Engineer: The target is dephospho-CoA kinase from Bacteroidota: MMKVGITGGIGSGKSTVCRLFARLGVAVYDSDAGAKRLMTEDAELRRRITDRFGAEAYADGTLNRTYLAGRVFSEAQALADLNAIVHPAVRADFAAWAEQQEGDYVILESALLFDAGFDACVDRTVAVLAPEALRIERTCRRDGRTPGEVRLRIAAQTDDDTLSAKADYTLVNILESDLEPAVAELHRIFSHEAHEH

The starting nanobody, numbered sequentially along its chain, is: QVQLQESGGGLVQAGGSLRLSCAASGSTLSSYYTGWYRQAPGKQRELVAVILPGKIIYADSVKGRFTISRDNAKNTVYLQMDSLRPEDTAVYYCNAEIGGYLEVDYWGQGTQVTVSS

In silico complex, binder last:
């Protein structure tokens, strides 16, 4: 099964691009939703988190984010340890999910594609980019955050030049009508490459 | 658990200076995106200055007048405010943020800065 990773910063429209591929019949794995689901529902992942951070990591069957944030604040290694537990579980869940899918290829949707090393799990990568002003507008409307809060989040992420340099393909999301032909072209490319796989 | 406490606010004449402090209980602020926001009456809270890994960001309205710094040994972030203007009058808030899977924000209670003309 050929695998394509799609990444993009806050407000870039990564999910819009993924929906366009899904309308063409491509299965999409949302790694952020997958990570959150696994931390709540996967018995082995819960056990490993509990072993490292204690039973207080969970309250009423859900992740106790406030408790874990306090541990991350008090222990220099805690964030790295949490990521080292979660990231392999996400990679394994994606691999198992991908084996059950039909079609030429599947998509891994990840805001952390390169930062978490999930690019090693895929055969091709696509970065979704957008002008900063548009990213700010979209995010403010979606999340109710102020422009200053959104600029902080953009500034904290890998910049567009770095994403462009790392990804095999880029899509610039200004208008959805411009994206549809670009997504259709990438779909033809990936479908062809999947048959060579 | 994590508490942020602002201090150093007060009444000052235009052209004057103040130094705000934000002390954190617990671990070092160097592990987080930390900074200062302000909210004037009837306005939305806005970014003033923030320290990120390898970067400092200032709002355009305060560049050259305000300086953010961090003392990791004291687990404290400072905002040095020089050449103060009446438009700088606001409640100033300290903020620290954890991203990723935890998605937790911490905010102080705020300290009032009033600049008289």
């Amino acid at each position: 099964m050929m695998k394509v990773g799609i990444t993009g910063g806050i407000g870039s429209g990564k999910s819009t691009v993924c929906r366009l591929f899904a309308r063409l019949g491509v299965a999409v794995y949302d790694s952020d939703a997958g990570a959150k689901r696994l931390m709540t529902e996967d018995a082995e992942l819960r056990r490993r988190i509990t072993d490292r951070f204690g039973a207080e990591a969970y309250a009423d069957g859900t992740l106790n984010r406030t408790y874990l944030a306090g541990r991350v604040f008090s222990e220099a290694q805690a964030l790295a340890d949490l990521n080292a537990i979660v990231h392999p579980a996400v990679r394994a869940d994606f691999a198992a999910w991908a084996e059950q899918q039909e079609g030429d290829y599947v998509i891994l949707e990840s805001a952390l594609l390169f930062d978490a090393g999930f690019d090693a799990c895929v055969d091709r990568t696509v970065a979704v980019l957008a002008p900063e002003a548009l990213r700010i507008e979209r995010t403010c409307r979606r999340d109710g955050r102020t422009p200053g809060e959104v600029r902080l989040r953009i500034a904290a992420q890998t910049d567009d030049d770095t994403l462009s340099a790392k990804a095999d393909y880029t899509l610039v999301n200004i208008l959805e009508s411009d994206l549809e032909p670009a997504v259709a072209e990438l779909h033809r490319i990936f479908s062809h490459e999947a048959h060579e796989h | 658990q994590v508490q942020l406490q602002e201090s150093g606010g007060g009444l000052v004449q235009a052209g004057g200076s103040l130094r705000l402090s934000c002390a954190a209980s617990g671990s070092t602020l160097s592990s987080y995106y930390t900074g200062w926001y302000r909210q004037a009456p009837g306005k939305q809270r806005e970014l003033v200055a923030v320290i990120l890994p390898g970067k400092i960001i200032y709002a355009d309205s305060v560049k050259g007048r305000f300086t953010i710094s961090r003392d990791n040994a004291k687990n404290t972030v400072y905002l040095q405010m020089d050449s103060l203007r009446p438009e700088d009058t606001a409640v100033y808030y300290c903020n620290a943020e954890i991203g990723g899977y935890l998605e937790v924000d911490y905010w102080g209670q705020g300290t009032q800065v009033t600049v008289s003309s």

Analyst: Every structure and binding outcome here comes from computation, and nothing has been measured.

Engineer: Tell me whether D105N, in the binder's CDR3, leaves binding better or worse.

Analyst: Neither; predicted binding is about equal, so the starting design remains the current lead. Neither side chain holds a steady target contact, which may be why removing the charge matters little.

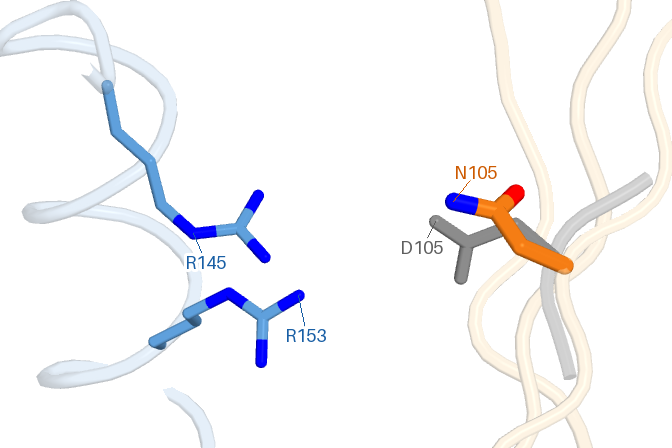
D105N near target R145 and R153, with the old side chain gray, the new one orange and target residues blue. Throughout, dashed lines are the polar contacts of just the one model drawn; the text counts only contacts that most of the models share.

Engineer: Is binding better after Y32V in CDR1 and Y101L in CDR3?

Analyst: Not better; it is predicted to be about the same, and neither is kept. V32 still touches target F73 but lacks tyrosine's hydrogen bonds to the target backbone. L101 gives up target A35 and H87, keeps M39 and V86, and adds L82 and a backbone hydrogen bond to R65. The gains and losses may cancel.

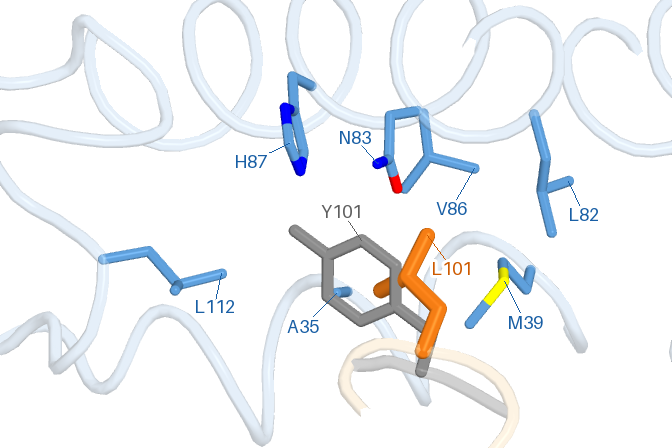
Y101L among target A35, M39, L82, V86 and H87.

Engineer: What consequence do Y33T in CDR1 and K55R in CDR2 have?

Analyst: Predicted binding becomes stronger, making this the current lead. The smaller T33 rests against target L152 instead of A156, while R55, like the lysine, only grazes target A155. Binder L29, L47 and L102 gain contacts with target F73, L152 and A69, respectively. The fit may be closer, but neither mutation can be credited alone.

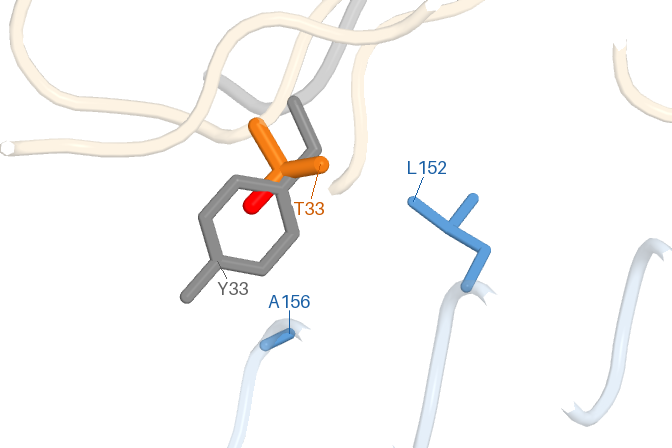
Y33T beside target L152 and A156.

Engineer: Should a mutant with L29F in CDR1 and E103F in CDR3 bind worse than the current lead?

Analyst: Yes, it is predicted to bind worse, so it is dropped. Either residue at 29 contacts target F73. F103 trades a salt bridge with target K36 for contact with R145 and R153. Losing that charge pair could cost something, though it also vanishes in the Y32V/Y101L mutant without a net penalty.

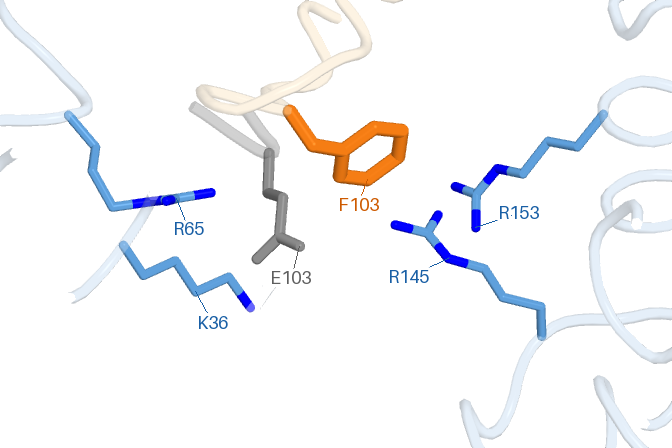
E103F with target K36, R65, R145 and R153.

Engineer: True or false: I57P in CDR2 with I98R in CDR3 makes a weaker binder.

Analyst: False; it is predicted to be stronger and becomes the current lead. Position 57 loses its contact with target A155. Where I98 meets target A69 and F73, R98 lies against L79, presumably using its long hydrocarbon stem. Binder Y101 exchanges target H87 for L82 and a hydrogen bond to N83's backbone. That resettling of CDR3 may help, though the two mutations cannot be separated.

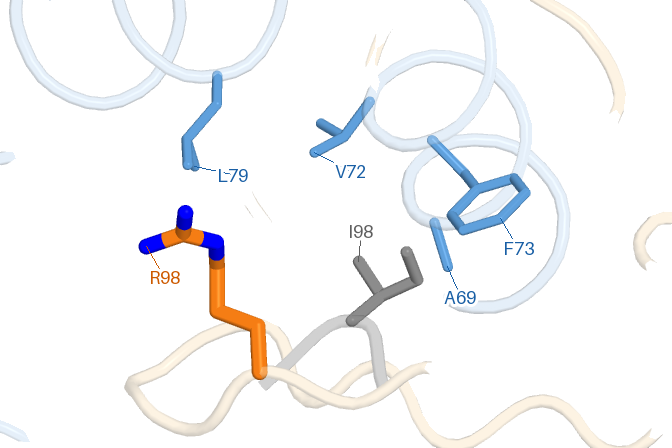
I98R with target A69, V72, F73 and L79.

Engineer: Tell me whether T28V in CDR1 with G99H in CDR3 leaves binding better or worse.

Analyst: Worse, by prediction, so the current lead stays. T28 hydrogen-bonds to target F73's backbone and touches F73, E75 and A76. Valine, similar in size but lacking a hydroxyl, keeps only the F73 packing. H99 merely brushes target R153, where glycine has no steady contact. The lost bond or reduced loop flexibility could be responsible.

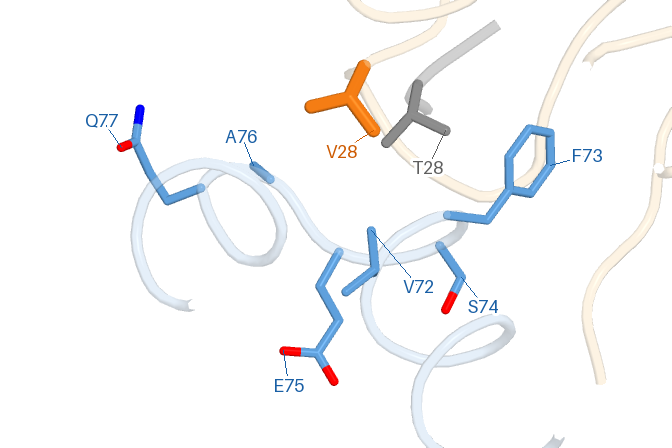
T28V beside the target stretch from V72 to Q77.

Engineer: Is binding better after T33E in CDR1 together with G99H?

Analyst: No, it is predicted to be far worse and is discarded. Neither original residue has a steady target contact, and the mutant has no reliable modelled pose to explain the drop. G99H is common to this mutant and the previous one, which casts suspicion on it without isolating it.

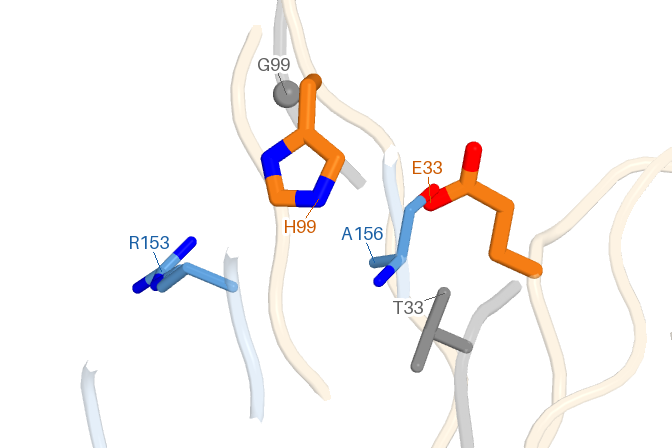
T33E and G99H with target R153 and A156.

Engineer: What do T28V and S31D, both in CDR1, do to binding?

Analyst: Predicted binding weakens, and neither is carried forward. V28 loses all of threonine's steady contacts. D31 gains a contact that serine lacks, but with target L79, a hydrophobic partner poorly suited to a carboxylate. Binder D105 also loses a salt bridge it has by now formed with target R145. Any of these may contribute.

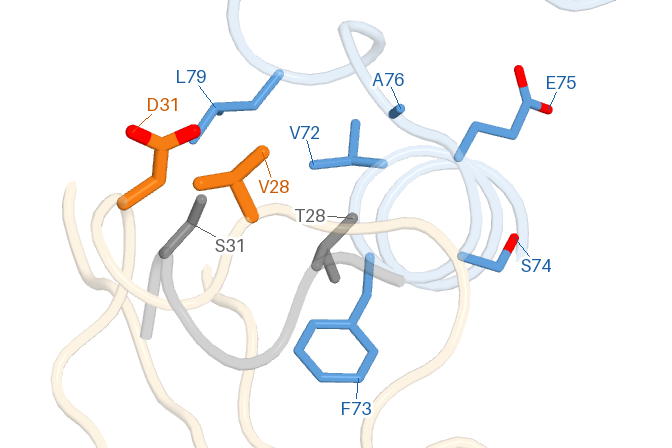
T28V and S31D near target F73, E75, A76 and L79.

Engineer: Should the mutant with S27A in CDR1 and Y101W in CDR3 bind worse than the current lead?

Analyst: Yes, far worse in the prediction, so it is set aside. S27 only skims target S74 and A76, whereas Y101 nestles among target A35, M39, L82 and V86 and hydrogen-bonds to R65 and N83. Tryptophan may be too bulky there, but without a trustworthy pose or a separate mutant, that is an inference.

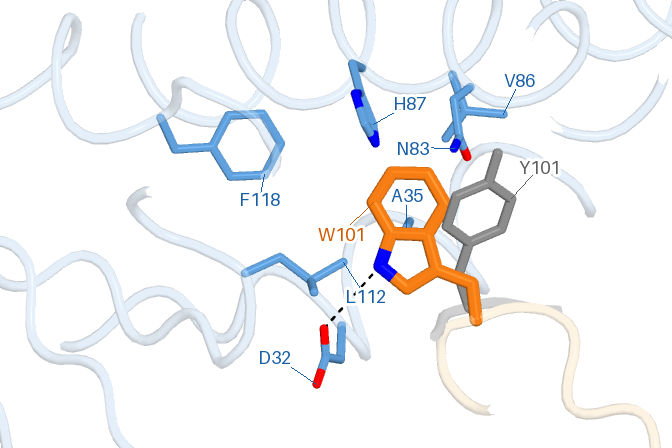
Y101W among target A35, N83, V86 and H87.

Engineer: True or false: R98M with Y106D, both in CDR3, weakens binding.

Analyst: True; predicted binding is much weaker, and the current lead stands. R98 contacts target L79, while Y106 lies against target F73 and hydrogen-bonds to G70's backbone. No dependable pose emerges for the mutant. Putting a short, charged side chain in place of a ring beside F73 is a plausible cause, though R98M may share the blame.

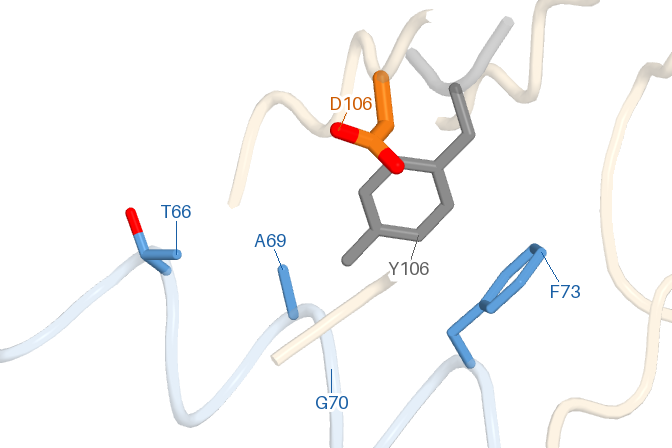
Y106D near target T66, A69, G70 and F73.

Engineer: Tell me whether L52Y and I56T, both in CDR2, leave binding better or worse.

Analyst: Better, as modelled, and this becomes the current lead. Y52 keeps leucine's contact with target A156 but loses A155, and position 56 has no steady contact either way. In the binder's framework, Y37 gains hydrogen bonds to target E149 and R153, and L47 meets E149. The benefit may therefore be indirect, from either mutation or both.

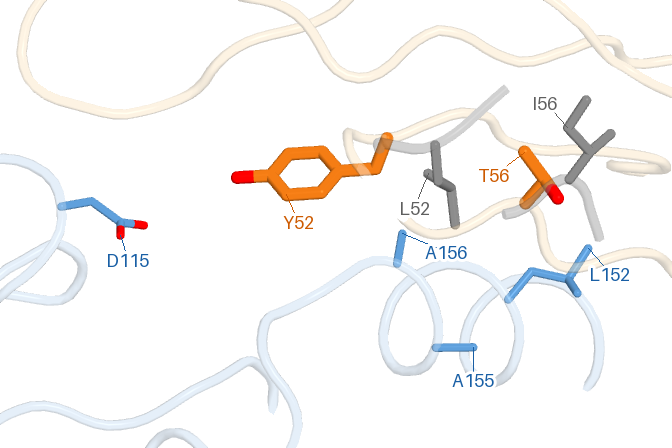
L52Y and I56T with target L152, A155 and A156.

Engineer: Is binding better after pairing T28V with T33E?

Analyst: No, it is predicted to be worse, so the pair is dropped. Position 28 touches target A76 before and after. E33 forms a salt bridge with target R153 where threonine has no steady contact, but binder E97 ends up close to target E149. Repulsion between those acids may outweigh the new bridge.

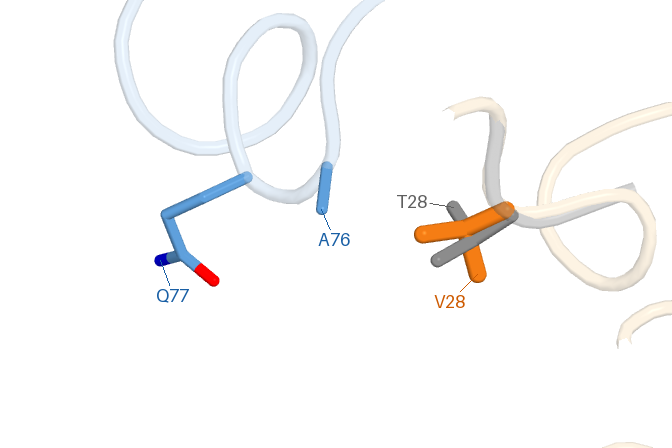
T28V beside target A76 and Q77.

Engineer: What consequence does T28V have when combined with P53G in CDR2?

Analyst: Predicted binding strengthens, and both enter the current lead. V28 retains target A76, and neither residue at 53 steadily touches the target. Binder V50 gains contact with target L152, and binder P57 with A156. Glycine may free CDR2 to settle against that helix. Since T28V also appears in weaker mutants, P53G is the likelier contributor, though this pair does not isolate it.

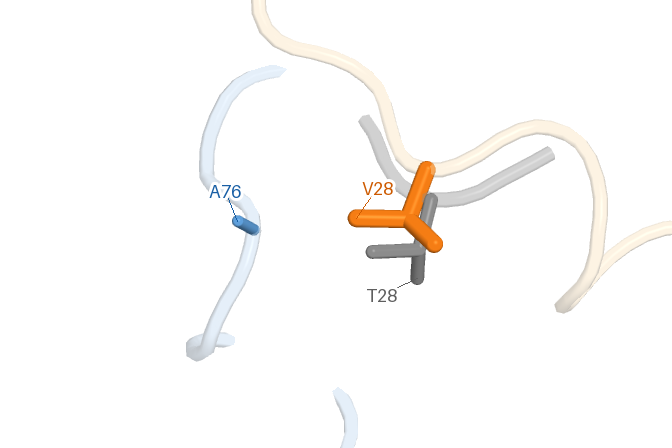
T28V next to target A76.

Engineer: Should the single CDR2 mutant R55Y bind worse than the current lead?

Analyst: Yes, it is expected to bind worse and is not kept. R55 now lies along target A156 and Q157 and hydrogen-bonds to Q157's backbone. Tyrosine keeps that packing, adds target T158 and bonds to D159's backbone instead. The added contact does not explain the loss; perhaps a flexible, positive side chain better suits backbone carbonyls and the nearby acidic D159.

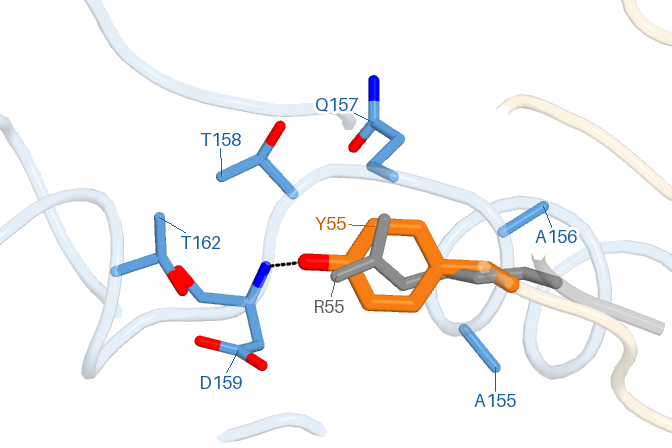
R55Y along target A155 through D159.

Engineer: True or false: S27A combined with R55D makes a weaker binder.

Analyst: True, far weaker by prediction, so the current lead is unchanged. A27, like serine, touches target F73 and hydrogen-bonds to its backbone. D55 loses arginine's contacts with target A156 and Q157 and scarcely reaches A155. A short, negative side chain near target D159 seems the likelier problem, although S27A is present in another sharply weakened mutant too.

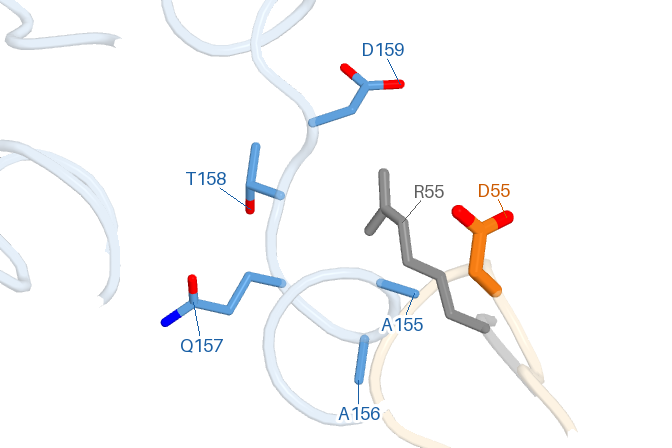
R55D near target A155, A156, Q157 and D159.

Engineer: Tell me whether T33E on its own leaves binding better or worse.

Analyst: Better, the prediction says, and it joins the current lead. Threonine only grazes target R153, while glutamate forms a salt bridge with it and hydrogen-bonds to target Q157. Binder N95 and L47 also engage R153. This mutant differs from the weaker T28V/T33E mutant only by P53G, suggesting that the acid pays off once CDR2 can adjust.

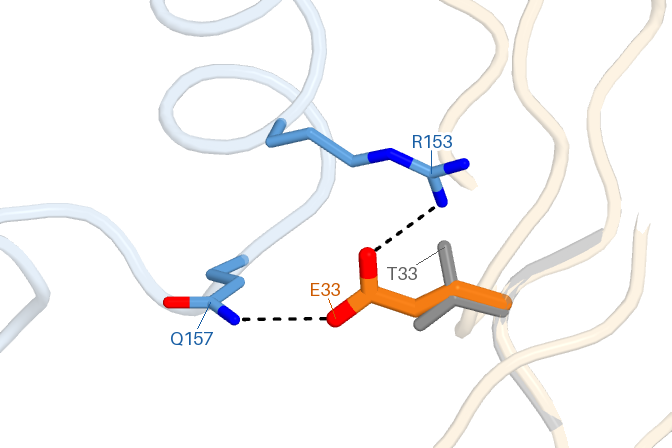
T33E with target R153 and Q157.

Engineer: Which design comes out best overall?

Analyst: That last one, which is predicted to bind far better than the start and has a confidently modelled interface. It carries T28V, Y33E, L52Y, P53G, K55R, I56T, I57P and I98R.

Its sequence is: QVQLQESGGGLVQAGGSLRLSCAASGSVLSSYETGWYRQAPGKQRELVAVIYGGRTPYADSVKGRFTISRDNAKNTVYLQMDSLRPEDTAVYYCNAERGGYLEVDYWGQGTQVTVSS

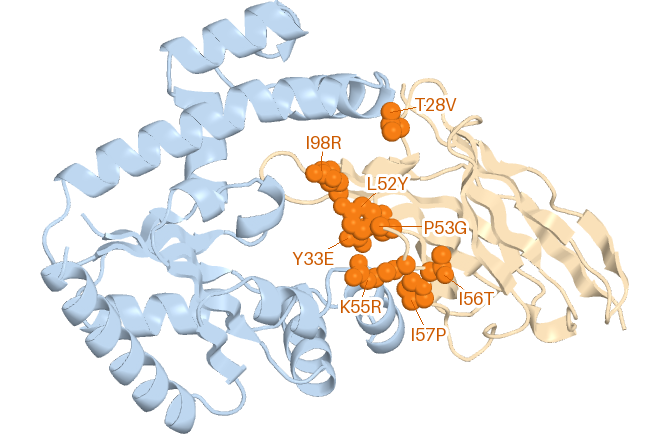
The final complex, with the target pale blue, the binder pale orange and side chains that differ from the start as orange spheres.

Engineer: What does this target want from a binder?

Analyst: The predictions favor hydrophobic and aromatic cover around target F73, supplied by binder V2, L4, A24, L29, Y32, A96 and Y106, with S27, Y32 and Y106 hydrogen-bonding to the nearby target backbone. Binder 101 fills the pocket by target M39, L82 and V86, where tyrosine fits and leucine appears tolerable. Binder L102 lies against target L68 and A69, and R98 against L79.

Target R153 is best met by acidic and polar partners: binder E33, E97, Y37 and N95. The neighboring L152, A155 and A156 take nonpolar contacts from binder L47, V50 and P57, with arginine preferred at 55 and a flexible glycine at 53.

The predictions argue against tyrosine at 55 and, less certainly because they come only in pairs, against aspartate at 31, 55 or 106, tryptophan at 101, histidine at 99, alanine at 27 and phenylalanine at 29 or 103. They favor a new salt bridge only where the surrounding loops appear to accommodate it without bringing like charges together.